Fitting an Antibody to the Plasmid Stabilization Protein of Aquimarina

How does a binder hold a surface that carries positive and negative charges side by side, sets aromatic rings between them, and leaves stretches of glycine backbone open? A side chain that suits one spot may be repelled a few residues away. That is the problem posed by this site on the plasmid stabilization protein from Aquimarina, and the binder here is an antibody Fv with a heavy chain (HC) and a light chain (LC). Nothing below has been measured in the laboratory: the structures and the effects on binding are all computed.

Target sequence: MVLKTALQFAKDFKSIKDVSLRHKVKHVLESLKTAKSVNDVPHFKKINGNDKAYKMGIGFYYLVGIITSEQEITLMRLLHRDQVLQVIKNT
Starting antibody: VH: DVQLVESGGGLVQPGGSRKLSCSASGFTVRSYFMHWVRQAPEKGLEWVAYINDDTGIGYYADTVKGRFTISRDDPKNTLFLQMTSLRSEDTAMYYCVRDPKVGAPRAEIFWGQGTTLTVSS VL: DIVMTQATSSVPVTPGESVSISCRSSKSLLLSYGINSLYWFLQRPGQSPQLLIYRATNRASGVPDRFSGSGSGTAFTLTISRLEAEDVGVYYCMQMFQSPVTFGAGTKLELK

The predicted pose of the binder on its target:
Amino acid sequence: MVLKTALQFAKDFKSIKDVSLRHKVKHVLESLKTAKSVNDVPHFKKINGNDKAYKMGIGFYYLVGIITSEQEITLMRLLHRDQVLQVIKNT
Amino acid sequence: DVQLVESGGGLVQPGGSRKLSCSASGFTVRSYFMHWVRQAPEKGLEWVAYINDDTGIGYYADTVKGRFTISRDDPKNTLFLQMTSLRSEDTAMYYCVRDPKVGAPRAEIFWGQGTTLTVSS
Amino acid sequence: DIVMTQATSSVPVTPGESVSISCRSSKSLLLSYGINSLYWFLQRPGQSPQLLIYRATNRASGVPDRFSGSGSGTAFTLTISRLEAEDVGVYYCMQMFQSPVTFGAGTKLELK
Repeated sequence: MVLKTALQFAKDFKSIKDVSLRHKVKHVLESLKTAKSVNDVPHFKKINGNDKAYKMGIGFYYLVGIITSEQEITLMRLLHRDQVLQVIKNT
Repeated sequence: DVQLVESGGGLVQPGGSRKLSCSASGFTVRSYFMHWVRQAPEKGLEWVAYINDDTGIGYYADTVKGRFTISRDDPKNTLFLQMTSLRSEDTAMYYCVRDPKVGAPRAEIFWGQGTTLTVSS
Repeated sequence: DIVMTQATSSVPVTPGESVSISCRSSKSLLLSYGINSLYWFLQRPGQSPQLLIYRATNRASGVPDRFSGSGSGTAFTLTISRLEAEDVGVYYCMQMFQSPVTFGAGTKLELK
């Protein structure tokens, strides 16, 4: 798949200092690049009520992406579970 | 009514194995981060493991990594802790803990009553 | 690992007093939007722990307003105003900022 990243995703990723978590995220990114479909990436699931939005849990974080075309996904956010509600309120 | 009931503790010899269960009611286990937390006699709380609400992947304390496996059975609405190569240091009350639902406006964390594991020769 | 330090292990108390319990973390627990991944629990004698405060400052459902949490980053405080006899027990702070999850050693409140 074609993998793109939003500016805010890059900022989210850069803010994470945990080396192990950063490696896990990079591994998922490589899996997305090599997959034929987002449905072929283990644990990457649709968000309820949105046909194009997907999430994957990595430790205490969620990786959030949007399908922007048939074989293209844009990674939007990498959010800690404790900040999710406040992020929703501010957007 | 939310309830968490742990079972499967008891006396086990060092090097032995044991599977703890946590039967849940009033909510769906797979929708939450779930934890095992233990407390040795007259000691503080020690986190053991959690299972991610989205992936079902387990994460472990270094003291139990490679010996313990957290899992769930979604049809039975039950959380498990499979323990192997048990040591006397594993003697504790084991609690099943439900984390808050992610994104919920209020956090609710529920603890079970616990089940006691004693590892002794 | 993030080390959680509760410097005081025991505090003798009298009902009606105000009491504060400190918790420090070896790393900042501050996420964006001012969110701290810090939790407070009470374990009464012979009971399972119960949640008091989530994300440093929010009272859990059913927790009386005499309990309040404050602080940010690496330093946090739980305050109990007008302490009641049933507030005795061991208070733990906990972080879920990163794995592994870690607790403080606990601060015991006990009647004088």

Numbering runs sequentially along each chain. Antibody residues carry HC or LC; the others belong to the target. Each candidate is compared with the parent, meaning the best design so far, which at first is the starting antibody.

Suppose the first candidate carries HC D99G + LC L31V + LC R55D. In the parent, HC D99 forms a salt bridge with target R81, LC L31 rests against H80, and LC R55 forms a salt bridge with D82. What should these replacements do?

The candidate is predicted to bind more weakly, so the parent stays. HC G99 has no steady contact, and LC D55 now sits near D82, acid facing acid. LC V31 still reaches H80 and adds D82 and Q83. A likely reason is the loss of two charge pairs, one of them turned into repulsion, though the three replacements are not separated.

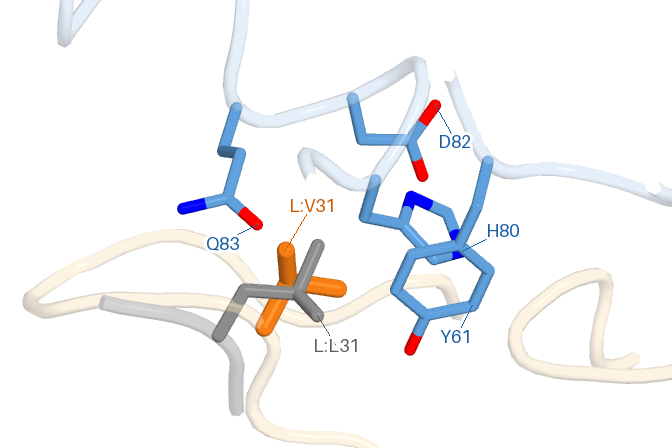
Close-up of LC L31V with target Y61, H80, D82 and Q83; the old side chain is gray, the new one orange and the target's residues blue. Throughout, dashed lines are the polar contacts of just the one model drawn; the description keeps to bonds found in a majority of the models.

Next comes HC D53I + LC L31T + LC S99I. HC D53 hydrogen-bonds to target Y62, LC L31 touches H80, and LC S99 makes only slight contact with F60. Can greasier side chains at HC 53 and LC 99 pay their way?

The predicted effect is strongly negative, and the parent is kept. LC I99 does gain contact with G59 and F60, and LC T31 stays against H80, but HC I53 has only a marginal contact with Y62. Isoleucine's side chain cannot hydrogen-bond, which probably contributes. Nearby, HC N52 and HC D54 also lose hydrogen bonds to the backbone of G59 and G57.

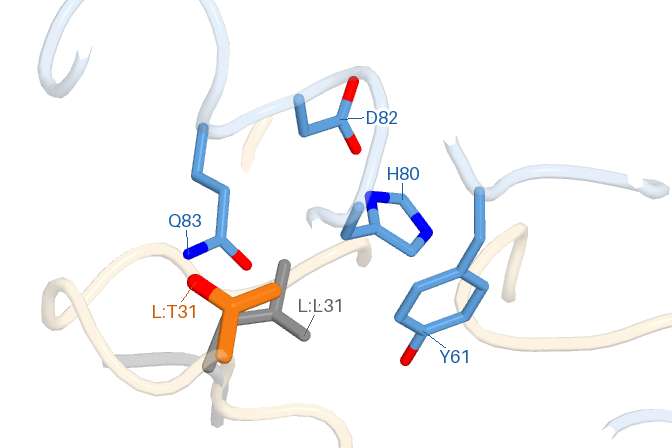
Close-up of LC L31T with target Y61, H80, D82 and Q83.

What if the acid at HC 53 is kept but lengthened? This candidate is HC N52E + HC D53E + LC F97V. The parent's HC N52 hydrogen-bonds to the backbone of G59, HC D53 to Y62, and LC F97 uses its own backbone to hydrogen-bond H80.

Predicted affinity decreases, and the parent is unchanged. All three positions keep their listed contacts, so the direct exchanges do not explain the result. The visible loss is next door: HC D54 gives up its salt bridge with K55 and its hydrogen bonds to K45 and the backbone of G57. Perhaps the bulkier acids disturb this neighbor.

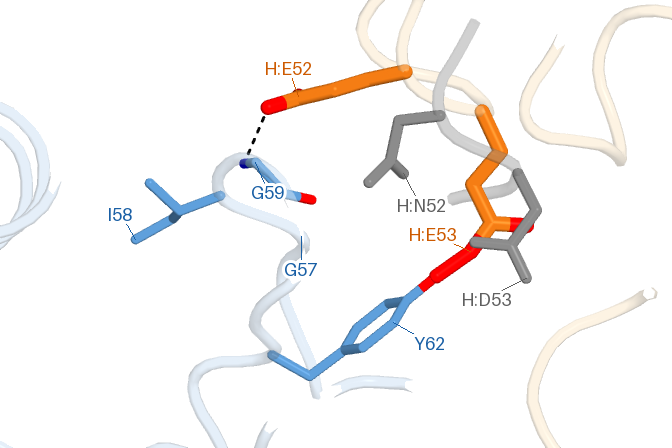
Close-up of HC N52E and HC D53E with target G57, I58, G59 and Y62.

Consider a trade of aromatic rings: HC Y50S + HC G103F + HC P105A. HC Y50 lies against target G59 and F60, HC G103 makes slight contact with V84 and L85, and HC P105 is only just within reach of L85. Does moving the ring help?

The modelled interaction is about as strong as before, and the parent is retained. HC S50 has no steady contact, while HC F103 meets I47, K55, Y62, V84 and I88. HC A105 changes little. One reading is that the new aromatic contacts roughly offset the lost ones, but the candidate does not test either alone.

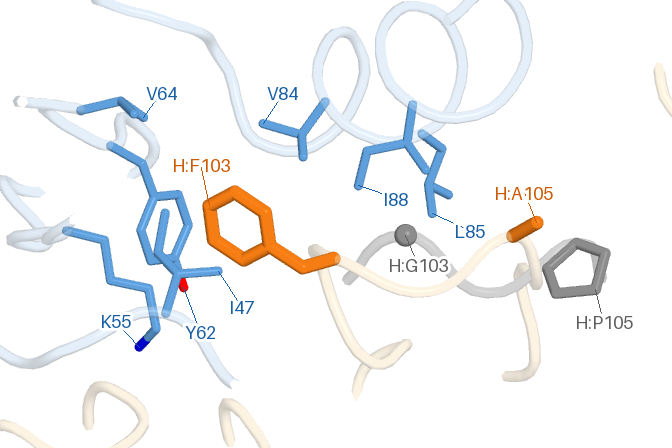
Close-up of HC G103F and HC P105A with target I47, K55, Y62, V64, V84, L85 and I88.

Now take LC L31V + LC Y39D + LC R55E. LC L31 touches target H80, LC Y39 hydrogen-bonds to D82, and LC R55 forms a salt bridge with D82. How will D82 receive two new acids nearby?

This candidate is predicted to bind far more weakly, and the parent stands. LC V31 keeps H80, but LC D39 has no steady contact and LC E55 lies close to D82 with the same charge. Repulsion and the lost hydrogen bond are the likely causes. LC Y33 also lets go of Q86 and N90.

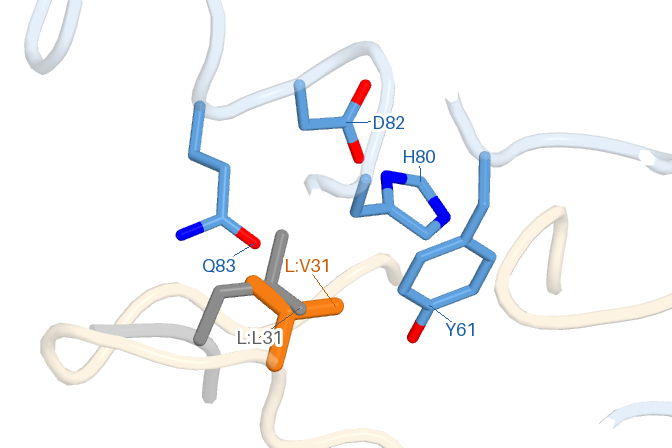
Close-up of LC L31V with target Y61, H80, D82 and Q83.

LC Y33 spreads over target Q86, V87 and N90. Would lysine serve there? The candidate is HC G103S + LC Y33K + LC S99P; HC G103 has slight contact with V84 and L85, and LC S99 with F60.

Predicted affinity decreases, so the parent is not replaced. LC K33 keeps only a faint contact with Q86, and HC S103 one with L85, while LC P99 settles against F60. Lysine has no aromatic ring to cover this patch, a plausible reason for the decline. HC F33 also shifts from F60 to Y62, so the blame cannot be pinned on one replacement.

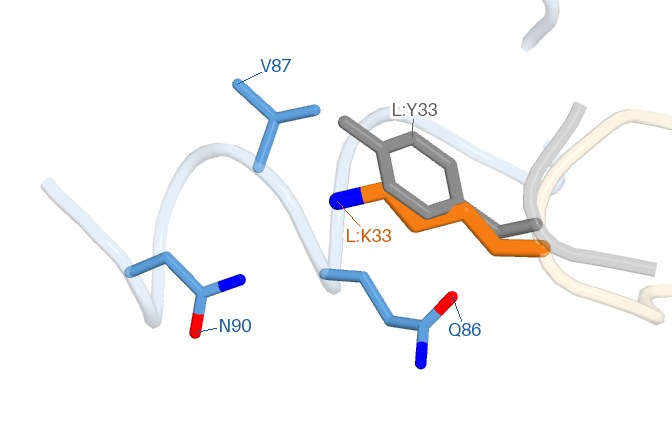
Close-up of LC Y33K with target Q86, V87 and N90.

What does a larger ring do at HC 33? The candidate is HC F33W + HC P105E + LC P100Y. HC F33 contacts target F60 and R81, HC P105 hardly meets L85, and LC P100 has no steady contact.

The modelled interaction gets stronger, and all three replacements pass into the new parent. HC W33 covers G59, F60, Y62 and R81 and hydrogen-bonds to Y62. HC E105 rests on L85 and forms a salt bridge with K89; LC Y100 adds only light contact with K24 and F60. A wider ring and a new charge pair probably help, even though HC N52 and HC D54 lose backbone hydrogen bonds.

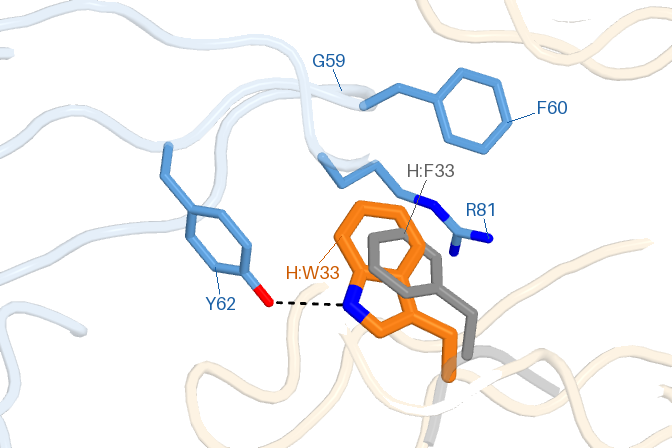
Close-up of HC F33W with target G59, F60, Y62 and R81.

In this parent, HC N52 only grazes target G57. The next candidate is HC N52Q + HC V102P + LC M96Q. HC V102 touches Y62, R81 and V84; LC M96 lies on F60 and hydrogen-bonds to H80 through its backbone. Is there more to gain from longer or more polar side chains?

It is predicted to bind more tightly, and the three replacements are carried forward. HC Q52 hydrogen-bonds to the backbone of G57 and G59. LC Q96 keeps both earlier contacts and adds a hydrogen bond to R81. HC P102 gives up V84. The added hydrogen bonds are the likely benefit, with glutamine's extra length helping at HC 52.

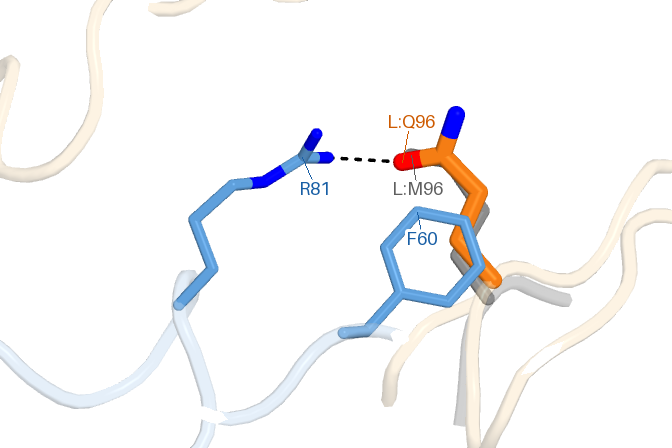
Close-up of LC M96Q with target F60 and R81.

How much can one hydroxyl matter? Try HC R30Q + HC Y59F + LC S37T. HC R30 sits near target K45 with the same charge, HC Y59 contacts K24 and G59 and hydrogen-bonds to the backbone of G59, and LC S37 hydrogen-bonds to D82.

The predicted effect is negative, and the parent remains. HC F59 still covers K24 and G59, and reaches I58, but without the hydroxyl its hydrogen bond is gone. LC T37 turns to H80 instead of D82. HC Q30, now uncharged, has only a weak contact with K45. HC D53 also loses its salt bridge with K55, so lost polar contacts offer a reasonable, unproven explanation.

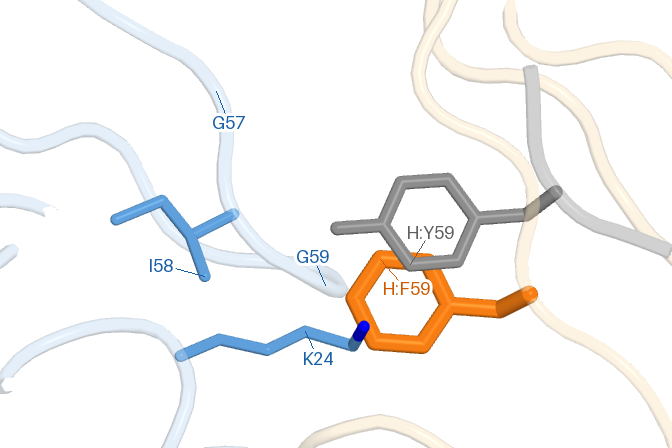
Close-up of HC Y59F with target K24, G57, I58 and G59.

Charge can be changed at three places together: HC R30E + LC S32K + LC Q98E. HC R30 is near target K45, like charge to like; LC S32 hydrogen-bonds to Q83; LC Q98 touches D18 and pairs with F60 backbone to backbone. Which way does the balance tip?

Predicted affinity increases, and all three replacements join the parent. LC K32 forms a salt bridge with D12. HC E30 has no steady contact, but the positive charge near K45 is gone. LC E98 keeps its contacts despite being an acid beside D18. The new charge pair is a likely contributor; the glutamate at LC 98 is harder to credit.

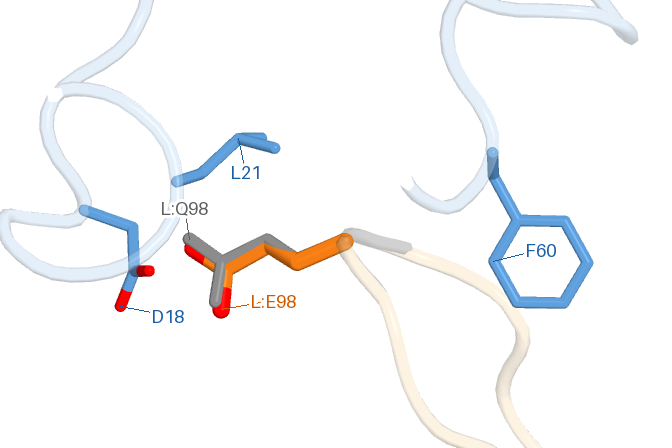
Close-up of LC Q98E with target D18, L21 and F60.

What if HC W33 gives way to a flexible side chain? The candidate is HC W33M + HC D53L + LC Y33N. HC W33 covers target G59, F60, Y62 and R81 and hydrogen-bonds to Y62; HC D53 forms a salt bridge with K55 and a hydrogen bond to Y62; LC Y33 covers Q86, V87 and N90.

The modelled interaction gets much weaker, so the parent holds. HC M33 meets only F60, and HC L53 has little more than a brush with Y62. LC N33 moves to Q83 and the backbone of D82. Lost aromatic surface and a lost charge pair fit the large drop, but their shares are unknown.

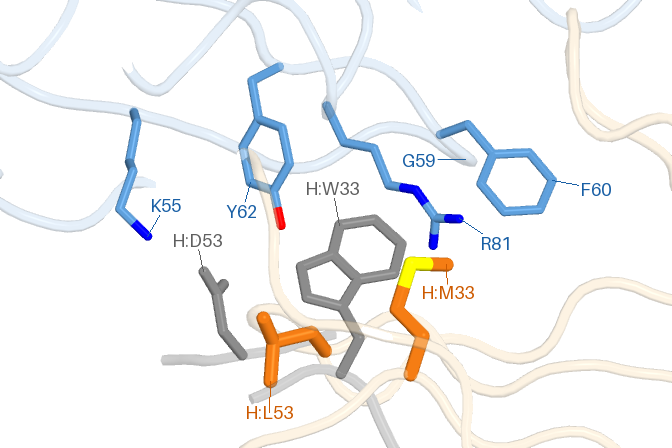
Close-up of HC W33M and HC D53L with target K55, G59, F60, Y62 and R81.

Can the site take more bulk? Here are HC Y50M + HC T55Y + LC V101F. HC Y50 and LC V101 both lie against target F60, while HC T55 touches K55 and M56 and hydrogen-bonds to H43 through its backbone.

The candidate is predicted to bind far more weakly, and the parent is kept. The model does not settle on a trustworthy placement, so there are no new contacts to interpret. Crowding by the larger rings is possible, but the contacts cannot show it.

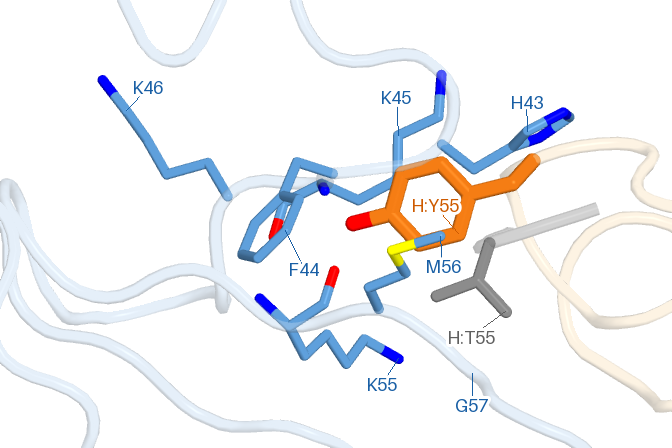
Close-up of HC T55Y, with the variant laid onto the earlier design's pose, and target H43, F44, K45, K46, K55, M56 and G57.

Now remove three tyrosines: HC Y59D + LC Y33I + LC Y100G. HC Y59 contacts target K24 and G59 and hydrogen-bonds to the backbone of G59, LC Y33 covers Q86, V87 and N90, and LC Y100 lightly meets K24 and F60. Can smaller side chains fill in?

Predicted affinity drops sharply, and the parent does not change. HC D59 has no steady contact, LC I33 reaches only Q83, and LC G100 keeps a trace of F60. LC R55 regains a salt bridge with D82, evidently not enough to compensate. Loss of aromatic surface is the simplest inference.

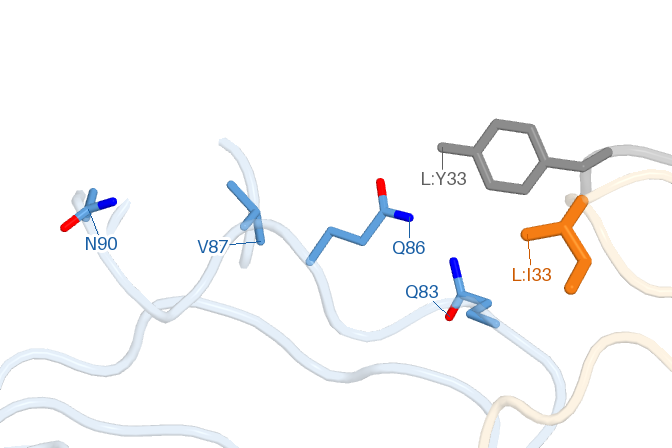
Close-up of LC Y33I with target Q83, Q86, V87 and N90.

How much do small contacts contribute? Test HC T55G + LC K32S + LC S99T. HC T55 touches target K55 and M56 and hydrogen-bonds to H43 through its backbone, LC K32 forms a salt bridge with D12, and LC S99 lightly contacts L21, G59 and F60.

The predicted effect is negative, and the parent stays in place. HC G55 keeps the backbone hydrogen bond but loses the side-chain contacts. LC S32 returns to hydrogen-bonding Q83, and LC T99 rests on G59. Losing the charge pair with D12 probably matters, though HC 55 changed too.

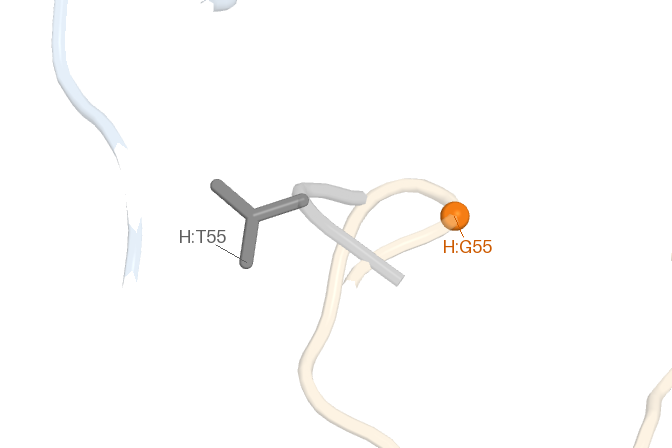
Close-up of HC T55G, with the old binder laid onto the new pose; no target residue is close enough to be drawn.

Finally, does HC D53 need its charge, or only its polarity? The candidate is HC D53N + LC R55N + LC F97Y. HC D53 has its salt bridge with target K55 and hydrogen bond to Y62, LC R55 is only marginally in contact with D82, and LC F97 hydrogen-bonds to H80 through its backbone.

It is predicted to bind much more weakly, leaving the parent as the best design. HC N53 keeps Y62 but, being uncharged, loses the salt bridge. LC N55 and LC Y97 keep their earlier contacts. HC E105 also loses its salt bridge with K89, so the missing charge at HC 53 is a likely cause but not an isolated one.

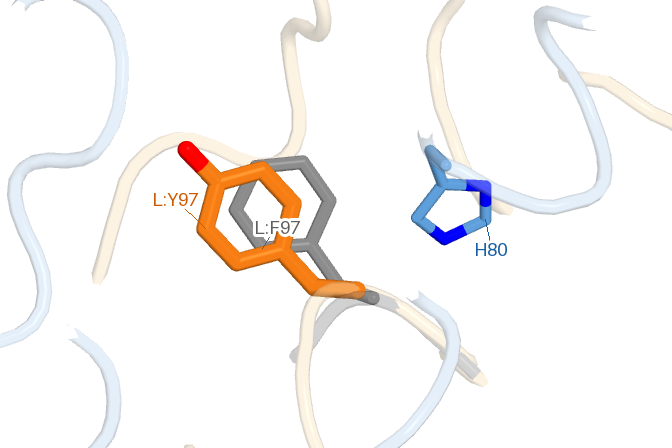
Close-up of LC F97Y with target H80.

The overall best is therefore the parent that took in HC R30E + LC S32K + LC Q98E, on top of the two earlier sets of improvements. It is predicted to bind far more tightly than the starting antibody.

Final antibody: VH: DVQLVESGGGLVQPGGSRKLSCSASGFTVESYWMHWVRQAPEKGLEWVAYIQDDTGIGYYADTVKGRFTISRDDPKNTLFLQMTSLRSEDTAMYYCVRDPKPGAERAEIFWGQGTTLTVSS VL: DIVMTQATSSVPVTPGESVSISCRSSKSLLLKYGINSLYWFLQRPGQSPQLLIYRATNRASGVPDRFSGSGSGTAFTLTISRLEAEDVGVYYCMQQFESYVTFGAGTKLELK

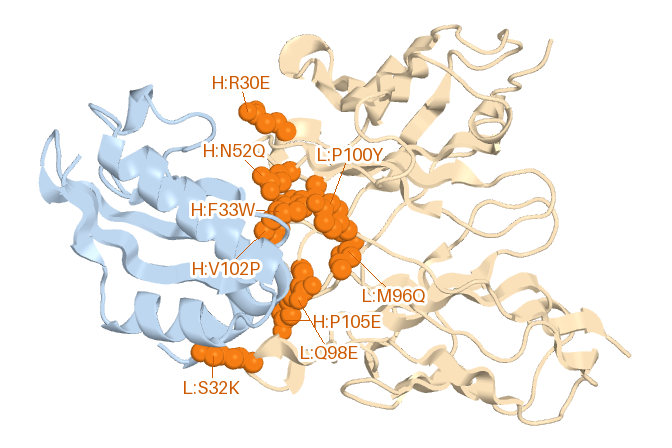
The whole final complex, with the target pale blue, the binder pale orange, and the side chains that differ from the start shown as orange spheres.

So what does this target want from a binder? The predictions favor broad aromatic side chains at its center and edge: tryptophan at HC 33 over F60, Y62 and R81, and tyrosine at LC 33 over Q86, V87 and N90. Tyrosine also suits HC 59, where both ring and hydroxyl find partners. They favor an aspartate at HC 53, facing K55 and Y62; glutamate, asparagine, isoleucine and leucine all appear there in weaker candidates. Glutamine at HC 52 and LC 96 supplies hydrogen bonds, to the glycine backbone and to R81.

Charges are best matched locally: acids at HC 54, HC 99 and HC 105 for K55, R81 and K89, and lysine at LC 32 for D12. New acids near D82 are best avoided, as are large changes at HC 55, where both tyrosine and glycine appear in weaker candidates. Since replacements always came in threes, these are preferences to test, not rules, and whether any of these antibodies really binds remains unknown.